Designing a minibinder against a c-type cytochrome from Oxalobacteraceae

The target is a c-type cytochrome from Oxalobacteraceae, and the sequence used here may be a single domain of it. The starting binder has 69 residues, with two helices joined by a loop.

Target sequence: MKGDPVAGKAKLEAERCLECHDQQGSELSQGAINKFATLSGQQADYIIKQVHDFREGKRRYDFMAMMAKSLTEQDLVDIATYFGSQPKMQNDKGGENSRASLLYDAGDATRNIAACTSCHGKNGEGQKIGNIIYPAIAGQQWNYLDQQLRNWRSGERNNSVGNVMNNAAKLLTDEEIDLLSHYISGL

Starting binder: MSLEELKKRRQELGDLFFDLFMEYVKRAEAKGVSLNGNPSPEYQEAMRQLGALIAKIAALKAEIARRKQ

The predicted pose of the binder on its target:
Amino acid sequence: MKGDPVAGKAKLEAERCLECHDQQGSELSQGAINKFATLSGQQADYIIKQVHDFREGKRRYDFMAMMAKSLTEQDLVDIATYFGSQPKMQNDKGGENSRASLLYDAGDATRNIAACTSCHGKNGEGQKIGNIIYPAIAGQQWNYLDQQLRNWRSGERNNSVGNVMNNAAKLLTDEEIDLLSHYISGL
Amino acid sequence: MSLEELKKRRQELGDLFFDLFMEYVKRAEAKGVSLNGNPSPEYQEAMRQLGALIAKIAALKAEIARRKQ
């Protein structure tokens, strides 16, 4: 099924997707607890998979599950194509930290924490290897990243292929999650 | 209803859905409460109302799509 980014723009405006998923993410995402992802420049296939996972209950967030049920497949493909065509996510430079960059670049073999670069790229740009989509994470909202890392660590989120994100997050400390989230958001 | 009237009604319900959701988000943030996994009666009622709206929106979108064929 082929995506039409012009139709996608009109559809996401009618669905009001940017109320939560604007590049800034800021209007509904002002609170520390209820932060939503920026989608600008995210791989269209990743967005499509996440909406399917919400619809099917494989990823839990009641509001997105409701929205996912309201979208036709063509709507989803068009909207995802539009977001994928937008400029990549950006956030304020900040969060430089040698512990965070070392953990990001090299992981920690003593705890079986894989390097984030091996999947998400040196600059957090994401990639697709075979059928597996590693999302862009550079420039994402830091408190969204923090919440997702905690959700993978706890198992609340478990929709990654082969539980790869659960395994990566399992032994991260609260401090390391905070440092990584700010570091990645600044990439 | 005409196609344009269906589209207008679909948009009106979509706006209502988002306005109700925005109100709940603001109240939840003021209380320090996560939206996801919150079992309170207030949360359950909000989700029921939002769910009913989404069902109506989905039905309108299906009818709109049928008429475009």
């Amino acid at each position: 099924m082929k995506g039409d980014p012009v139709a996608g723009k009109a559809k996401l405006e009618a669905e009001r997707c940017l109320e939560c998923h604007d590049q800034q993410g800021s209007e509904l995402s002002q609170g520390a607890i209820n932060k939503f992802a920026t989608l600008s420049g995210q791989q269209a296939d990743y967005i499509i998979k996440q909406v399917h996972d919400f619809r099917e209950g494989k990823r839990r967030y009641d509001f997105m599950a409701m929205m996912a049920k309201s979208l036709t497949e063509q709507d989803l493909v068009d909207i995802a194509t539009y977001f994928g065509s937008q400029p990549k996510m950006q956030n304020d430079k900040g969060g430089e930290n040698s512990r965070a960059s070392l953990l990001y670049d090299a992981g920690d073999a003593t705890r079986n924490i894989a390097a984030c670069t091996s999947c998400h790229g040196k600059n957090g740009e994401g990639q697709k290897i075979g059928n597996i989509i590693y999302p862009a994470i550079a420039g994402q909202q830091w408190n969204y990243l923090d919440q997702q890392l905690r959700n993978w660590r706890s198992g609340e989120r478990n929709n990654s292929v082969g539980n790869v994100m659960n395994n990566a997050a399992k032994l991260l400390t609260d401090e390391e999650i905070d440092l990584l989230s700010h570091y990645i958001s600044g990439l | 209803m005409s196609l344009e009237e269906l589209k207008k009604r679909r948009q009106e319900l979509g706006d209502l859905f988002f306005d109700l959701f925005m109100e709940y988000v603001k109240r939840a943030e003021a209380k320090g409460v996560s939206l996801n996994g919150n079992p309170s009666p207030e949360y359950q009622e909000a989700m029921r109302q939002l769910g009913a709206l989404i069902a109506k929106i989905a039905a309108l979108k299906a009818e709109i799509a049928r008429r475009k064929q």

The site on the target includes helical residues around E15, F63 and M66, along with loop residues such as R16 and N34. All structures and effects described here come from computation, not experiment. Each trial is compared with the working design, the best binder up to that point.

Trial 1 changes G to Q at binder position 14, where the glycine only grazes the target's R16. The binder with this mutation is predicted to match the working design, which stays as it is. Glutamine reaches the target's E15, but filling that space brings no evident benefit here.

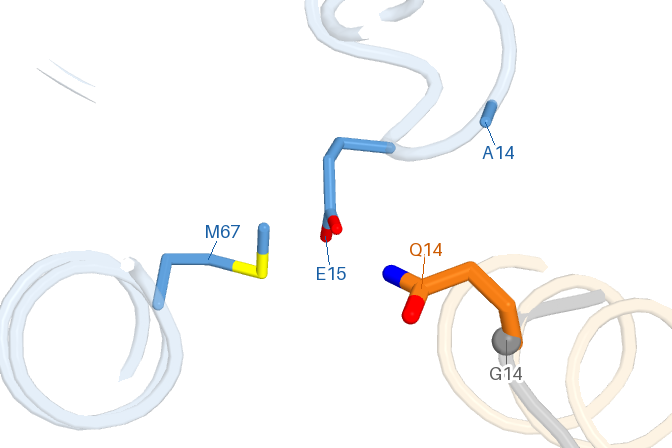
G to Q at position 14 near the target's A14, E15 and M67, with the old side chain gray, the new one orange and target residues blue. The close-ups each come from a single predicted structure, whose polar contacts are dashed; the text counts only contacts that most of the models share.

Trial 2 changes F to W at position 17, F to R at 18 and E to L at 29. On the target, the first phenylalanine lies against F63 and M67, the second against those residues plus E15, R16 and E19, and the glutamate hydrogen-bonds to N34. When these mutations are applied, binding should persist about unchanged, and they are not kept. The binder shifts: W17 meets the target's M66, M67 and S70, R18 forms a salt bridge with E15, and L29 finds F36. These contacts may offset losses such as the salt bridge from the binder's D15 to R16.

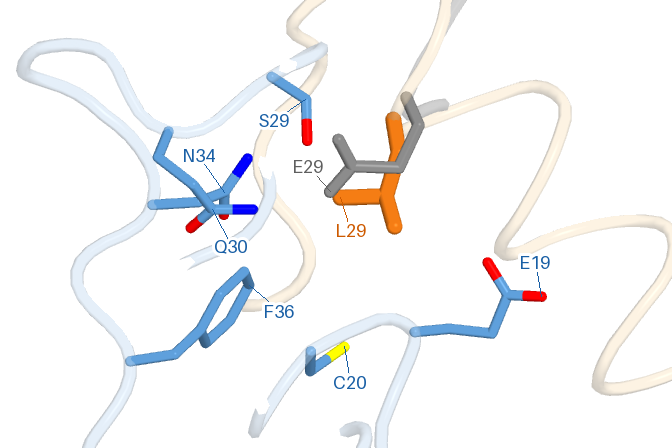
E to L at position 29, with the old binder laid onto the new pose, near the target's E19, N34 and F36.

Trial 3 changes F to Y at position 18, V to I at 25 and N to L at 36. F18 sits between the target's E15 region and F63, V25 brushes L28, and N36 hydrogen-bonds to the backbone of R60 and D62. Following these mutations, predicted binding is greatly reduced, and they are dropped. The binder cannot be placed reliably. Burying a tyrosine hydroxyl or losing the asparagine's hydrogen bonds could each be costly.

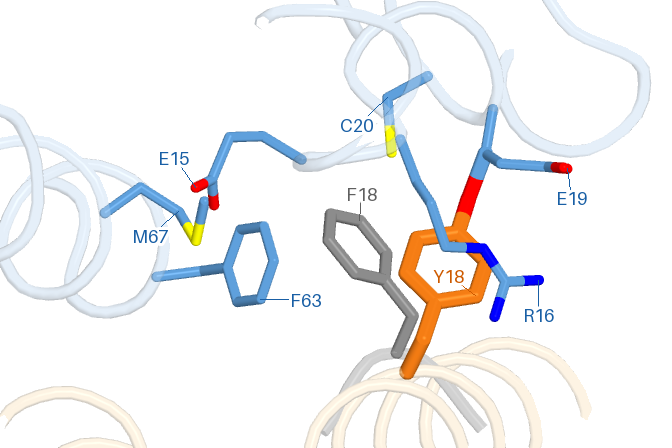
F to Y at position 18 near the target's E15, R16, E19, F63 and M67.

Trial 4 changes F to P at position 18, E to P at 29 and N to L at 36, replacing residues that touch the target's F63, N34 and Y61 respectively. The predicted affinity falls sharply, and the working design stands. No trustworthy binding arrangement emerges. Proline lacks the backbone NH that a helix needs, so two of them may disrupt the first helix.

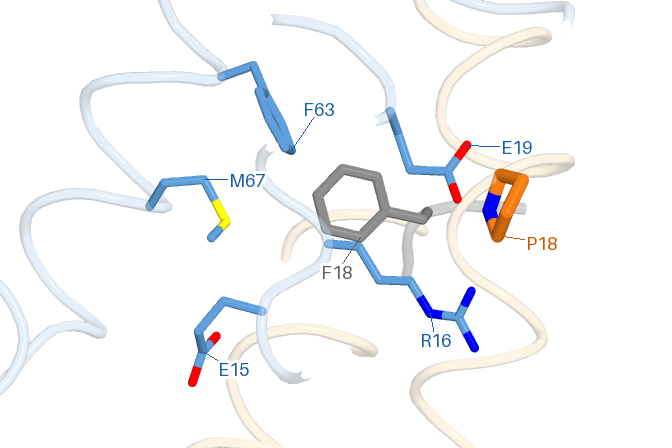
F to P at position 18 near the target's E15, R16, E19, F63 and M67.

Trial 5 changes F to L at position 17, F to E at 18 and L to W at 50. Both phenylalanines contact the target's F63 and M67, and the leucine rests against M66. This variant's predicted affinity decreases greatly, so it is discarded. Its position on the target is uncertain. Plausibly, glutamate is repelled by the target's E15 and E19, or tryptophan crowds M66.

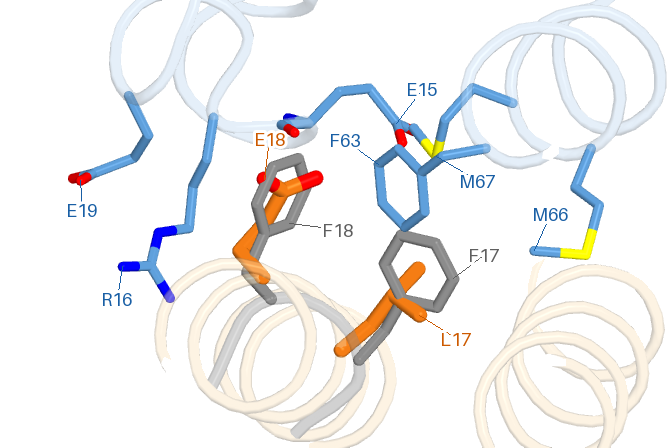
F to E at position 18 and F to L at 17 near the target's E15, E19, F63, M66 and M67.

Trial 6 changes K to A at position 31, N to H at 36 and I to M at 54. K31 has no consistent partner, N36 bonds to the target's backbone at R60 and D62, and I54 touches M66 and S70. Under these mutations, the modelled interface is neither stronger nor weaker, and none is retained. Methionine keeps the isoleucine's partners, while histidine only skims the target's E156. The asparagine's backbone bonds therefore seem dispensable in this combination.

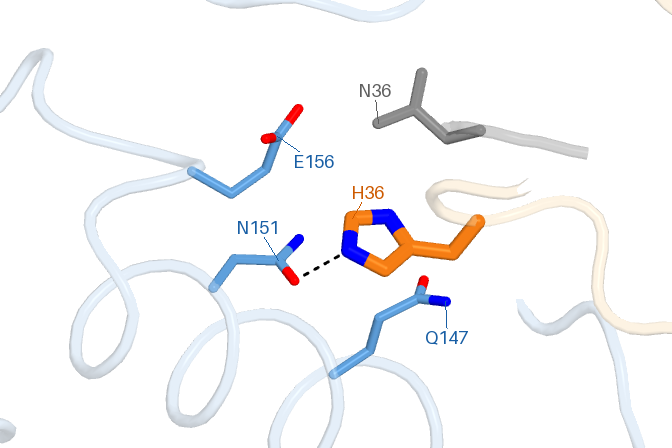
N to H at position 36, with the old binder laid onto the new pose, near the target's Q147, N151 and E156.

Trial 7 changes G to Q at position 14, I to M at 54 and E to A at 63. G14 is at the edge of the target's R16, I54 lies against M66 and S70, and the binder's E63 has no regular contact. This binder is predicted to outbind the working design, and all three mutations carry forward. Q14 contacts the target's E15 and now hydrogen-bonds to its backbone, M54 touches S70, and A63 stays clear. Q14 and M54 each appeared earlier without a gain, so the benefit may come from the combination or indirectly from A63.

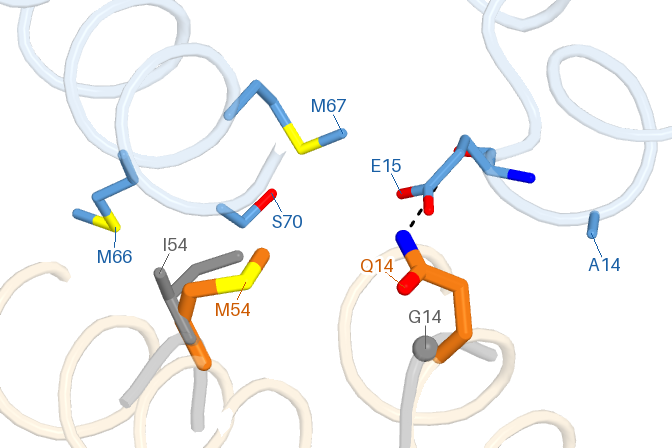
I to M at position 54 and G to Q at 14 near the target's A14, E15, M66, M67 and S70.

Trial 8 changes L to I at position 20, E to D at 29 and P to N at 39. Only E29 reliably touches the target, lying along the G31 to N34 loop and hydrogen-bonding to it. When these mutations are applied, binding should strengthen, and all three join the working design. D29 rests against the target's A32 and bonds to the backbone of I33 and N34 and to the N34 side chain, while the binder's V25 gains contact with F36. The shorter acid may let the helix settle closer, though I20 and N39 could contribute without touching the target.

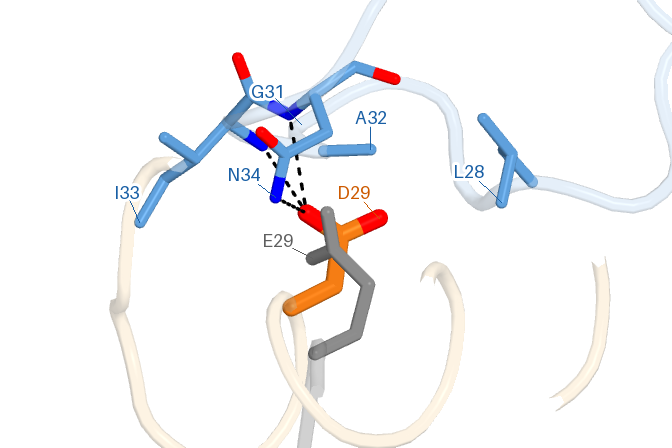
E to D at position 29 near the target's L28, G31, A32, I33 and N34.

Trial 9 changes N to H at position 36. In the current model, this asparagine touches the target's Q147 and hydrogen-bonds to N151. Following the mutation, predicted binding is reduced, so asparagine stays. Histidine keeps a bond to N151 and trades Q147 for E156. Its ring may fit this arrangement less well, although it was tolerated alongside other mutations in trial 6.

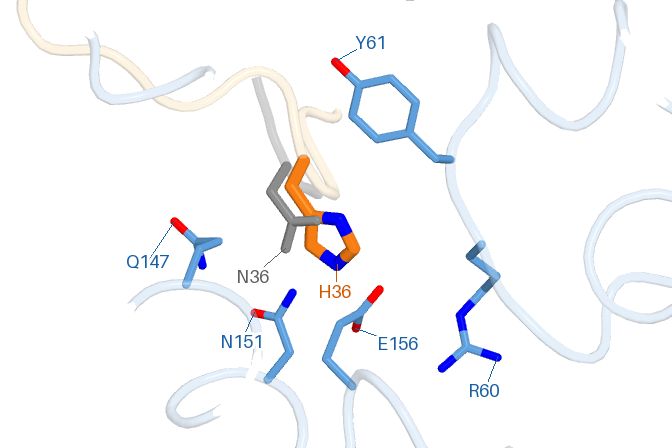
N to H at position 36 near the target's Y61, Q147, N151 and E156.

Trial 10 changes A to V at position 46, a second-helix residue with no lasting target contact. The predicted affinity rises, and valine is adopted. It makes no contact either, though the binder's L35 now reaches the target's Y61. The contacts do not clearly explain the gain, which might reflect tighter packing within the binder.

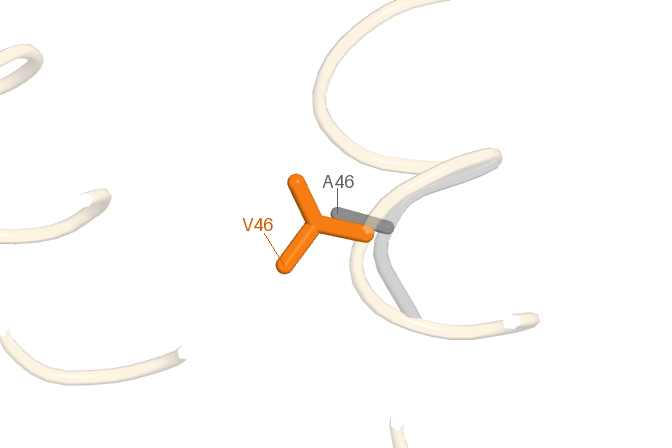
A to V at position 46, with no target residue close enough to be drawn.

Trial 11 changes A to I at position 58, where alanine does not consistently reach the target. This variant's predicted affinity increases, and it becomes the working design. Isoleucine lies against the target's S70, while the L35 contact with Y61 and a bond from the binder's R10 to the A14 backbone disappear. The larger nonpolar side chain probably fills space at the edge of the interface.

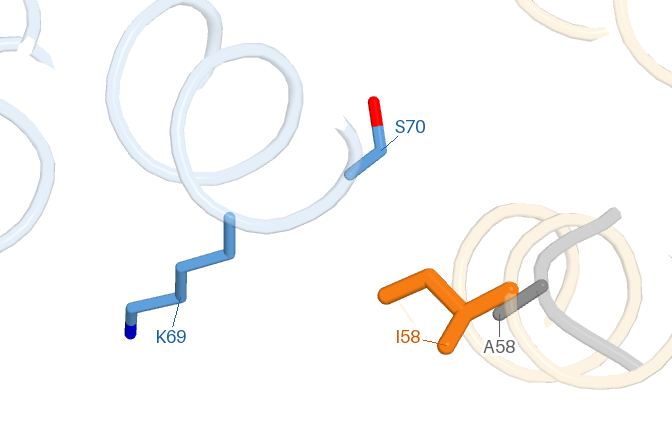
A to I at position 58 near the target's K69 and S70.

Trial 12 changes Q to K at position 14, where glutamine touches the target's E15 and bonds to its backbone. Under this mutation, the modelled interface becomes weaker, and glutamine is kept. Lysine forms a salt bridge with E15, but the backbone bond goes, as does the bond from the binder's K61 to the S70 side chain. The new charge pair apparently cannot repay those losses, perhaps because the binder's R10 and K61 already engage E15.

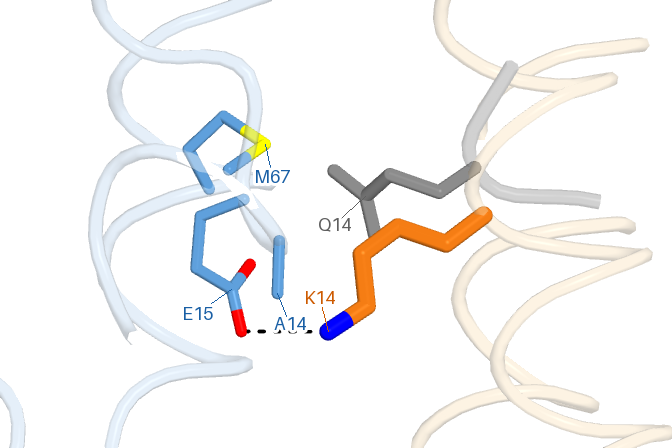
Q to K at position 14 near the target's A14, E15 and M67.

Trial 13 changes D to E at position 29, where aspartate touches the target's A32 and bonds to I33 and N34. The binder with glutamate is predicted to match the working design, so aspartate remains. The hydrogen bonds survive, although the binder's F21 loses contact with Y61 and V25 with F36. Either acid seems to suit this loop, which cautions against crediting D29 alone for trial 8.

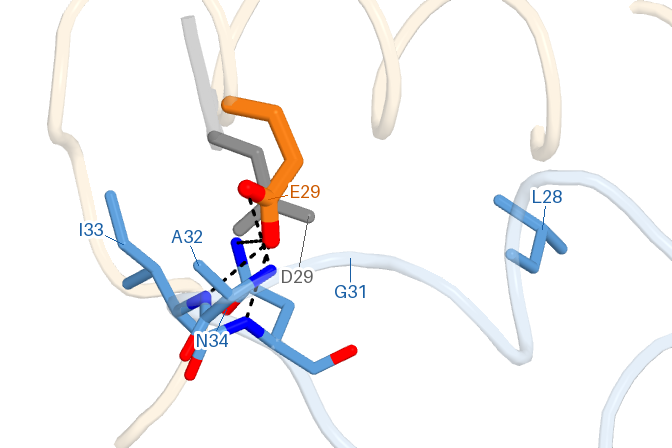
D to E at position 29 near the target's G31, A32, I33 and N34.

Trial 14 changes Q to E at position 11, where glutamine lies against the target's A14 and bonds to its backbone. When this mutation is applied, binding should stay about the same, and it is not adopted. Glutamate, unable to donate a hydrogen bond, lets go of the target. The salt bridge from the binder's R10 to E15 also goes, while Q14 gains a bond to E15. This edge appears able to rearrange at little cost.

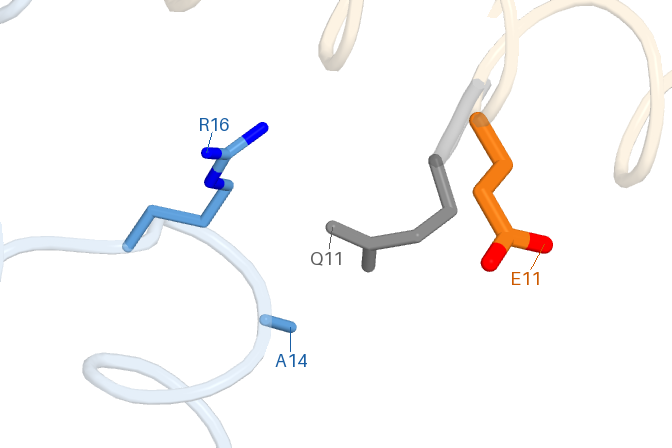
Q to E at position 11 near the target's A14 and R16.

Trial 15 changes D to E at position 29, S to P at 34 and L to I at 35. D29 and the L35 backbone both bond to the target's N34, which S34 only brushes. Following these mutations, predicted binding is essentially unaltered, and the working design stays. E29 forms a salt bridge with the target's K35, P34 and I35 make little or no contact, and the binder's N36 turns to Y61 and the D62 backbone. The new interactions may compensate for the lost bonds to N34.

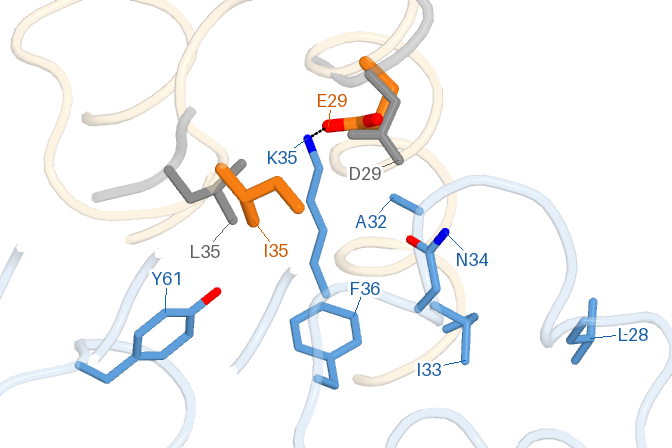
D to E at position 29 and L to I at 35 near the target's A32, N34, K35, F36 and Y61.

Trial 16 changes F to M at position 21, whose ring sits among the target's F36, Y61 and F63. The predicted affinity falls, and phenylalanine is retained. Methionine reaches only F63, and the binder's F17 and F18 both lose touch with that residue. A broad, rigid ring likely fills this aromatic cluster and steadies its neighbours better than a flexible chain.

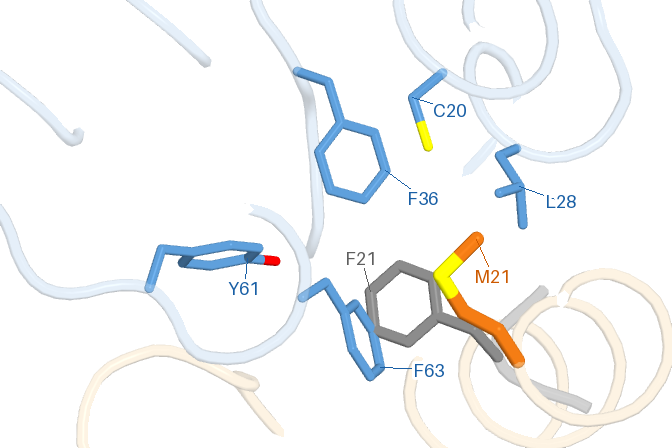
F to M at position 21 near the target's F36, Y61 and F63.

Trial 17 changes F to L at position 18, V to K at 33 and M to G at 47. F18 spans the target's E15, R16, E19, F63 and M67, the V33 backbone bonds to N34, and M47 covers D62 and M66. This variant's predicted affinity decreases, and it is set aside. L18 keeps only R16, K33 disengages, and G47 hardly reaches M66. Lost nonpolar coverage is a likely cause, though no single mutation can be blamed.

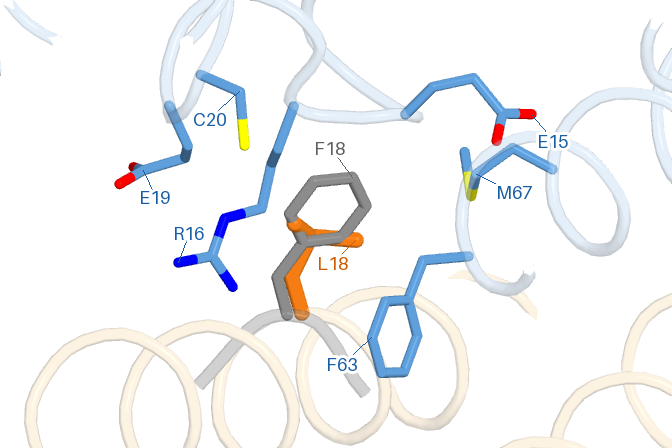
F to L at position 18 near the target's E15, R16, E19, F63 and M67.

Trial 18 changes Q to W at position 14, F to Y at 18 and F to I at 21. Q14 bonds to the target's E15 backbone, F18 reaches across to F63 and M67, and F21 contacts F36, Y61 and F63. Under these mutations, the modelled interface becomes much weaker, and they are rejected. W14 bonds to the target's A14 backbone and touches E15, R16 and M67, but Y18 retains only R16 and E19, and I21 only F63. The bulky tryptophan may displace its neighbours while isoleucine underfills the aromatic cluster.

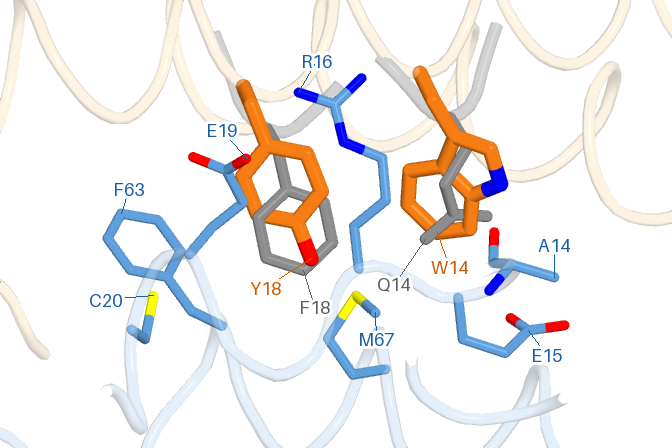
F to Y at position 18 and Q to W at 14 near the target's A14, E15, R16, E19, F63 and M67.

The best design overall is the one from trial 11, which carries Q14, I20, D29, N39, V46, M54, I58 and A63. It is predicted to bind far better than the starting binder, and its interface is modelled with confidence.

Final binder: MSLEELKKRRQELQDLFFDIFMEYVKRADAKGVSLNGNNSPEYQEVMRQLGALMAKIIALKAAIARRKQ

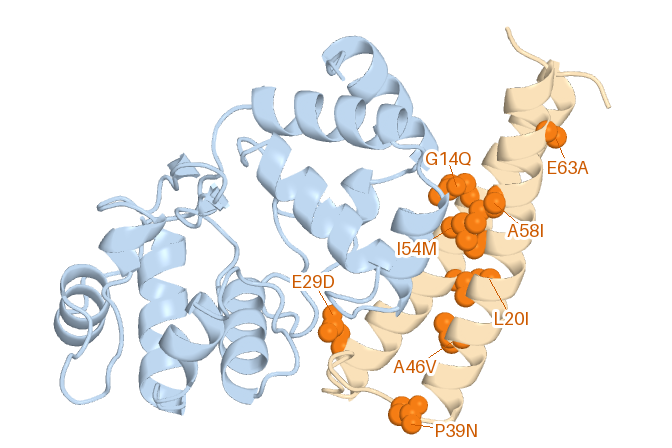
The whole final complex, with the target pale blue, the binder pale orange and side chains that differ from the start as orange spheres.

The predictions favor a nonpolar centre, with the binder's F17, F18 and F21 against the target's F63 and its neighbours F36, Y61, M66 and M67. From the second helix, M47, L50 and M54 cover the target's M66, and I58 extends the surface to S70. Valine is preferred to alanine at binder position 46, although it lies outside the interface.

Around that centre, the predictions favor glutamine at binder position 14 for the target's E15 backbone, either acid at 29 for the N34 loop, and asparagine at 36 for Q147 and N151. The best design also pairs its R10 and K61 with the target's E15, and its D15 and D19 with R16. Position 11 and loop positions 34 and 35 appear more tolerant.

The predictions argue against lysine at binder position 14, histidine at 36 in the improved binder, giving up the ring at 21, and probably proline within the first helix. F18 is best left alone: it was never replaced by itself, but every variant lacking it is predicted to bind worse, except one that shifts to a different pose.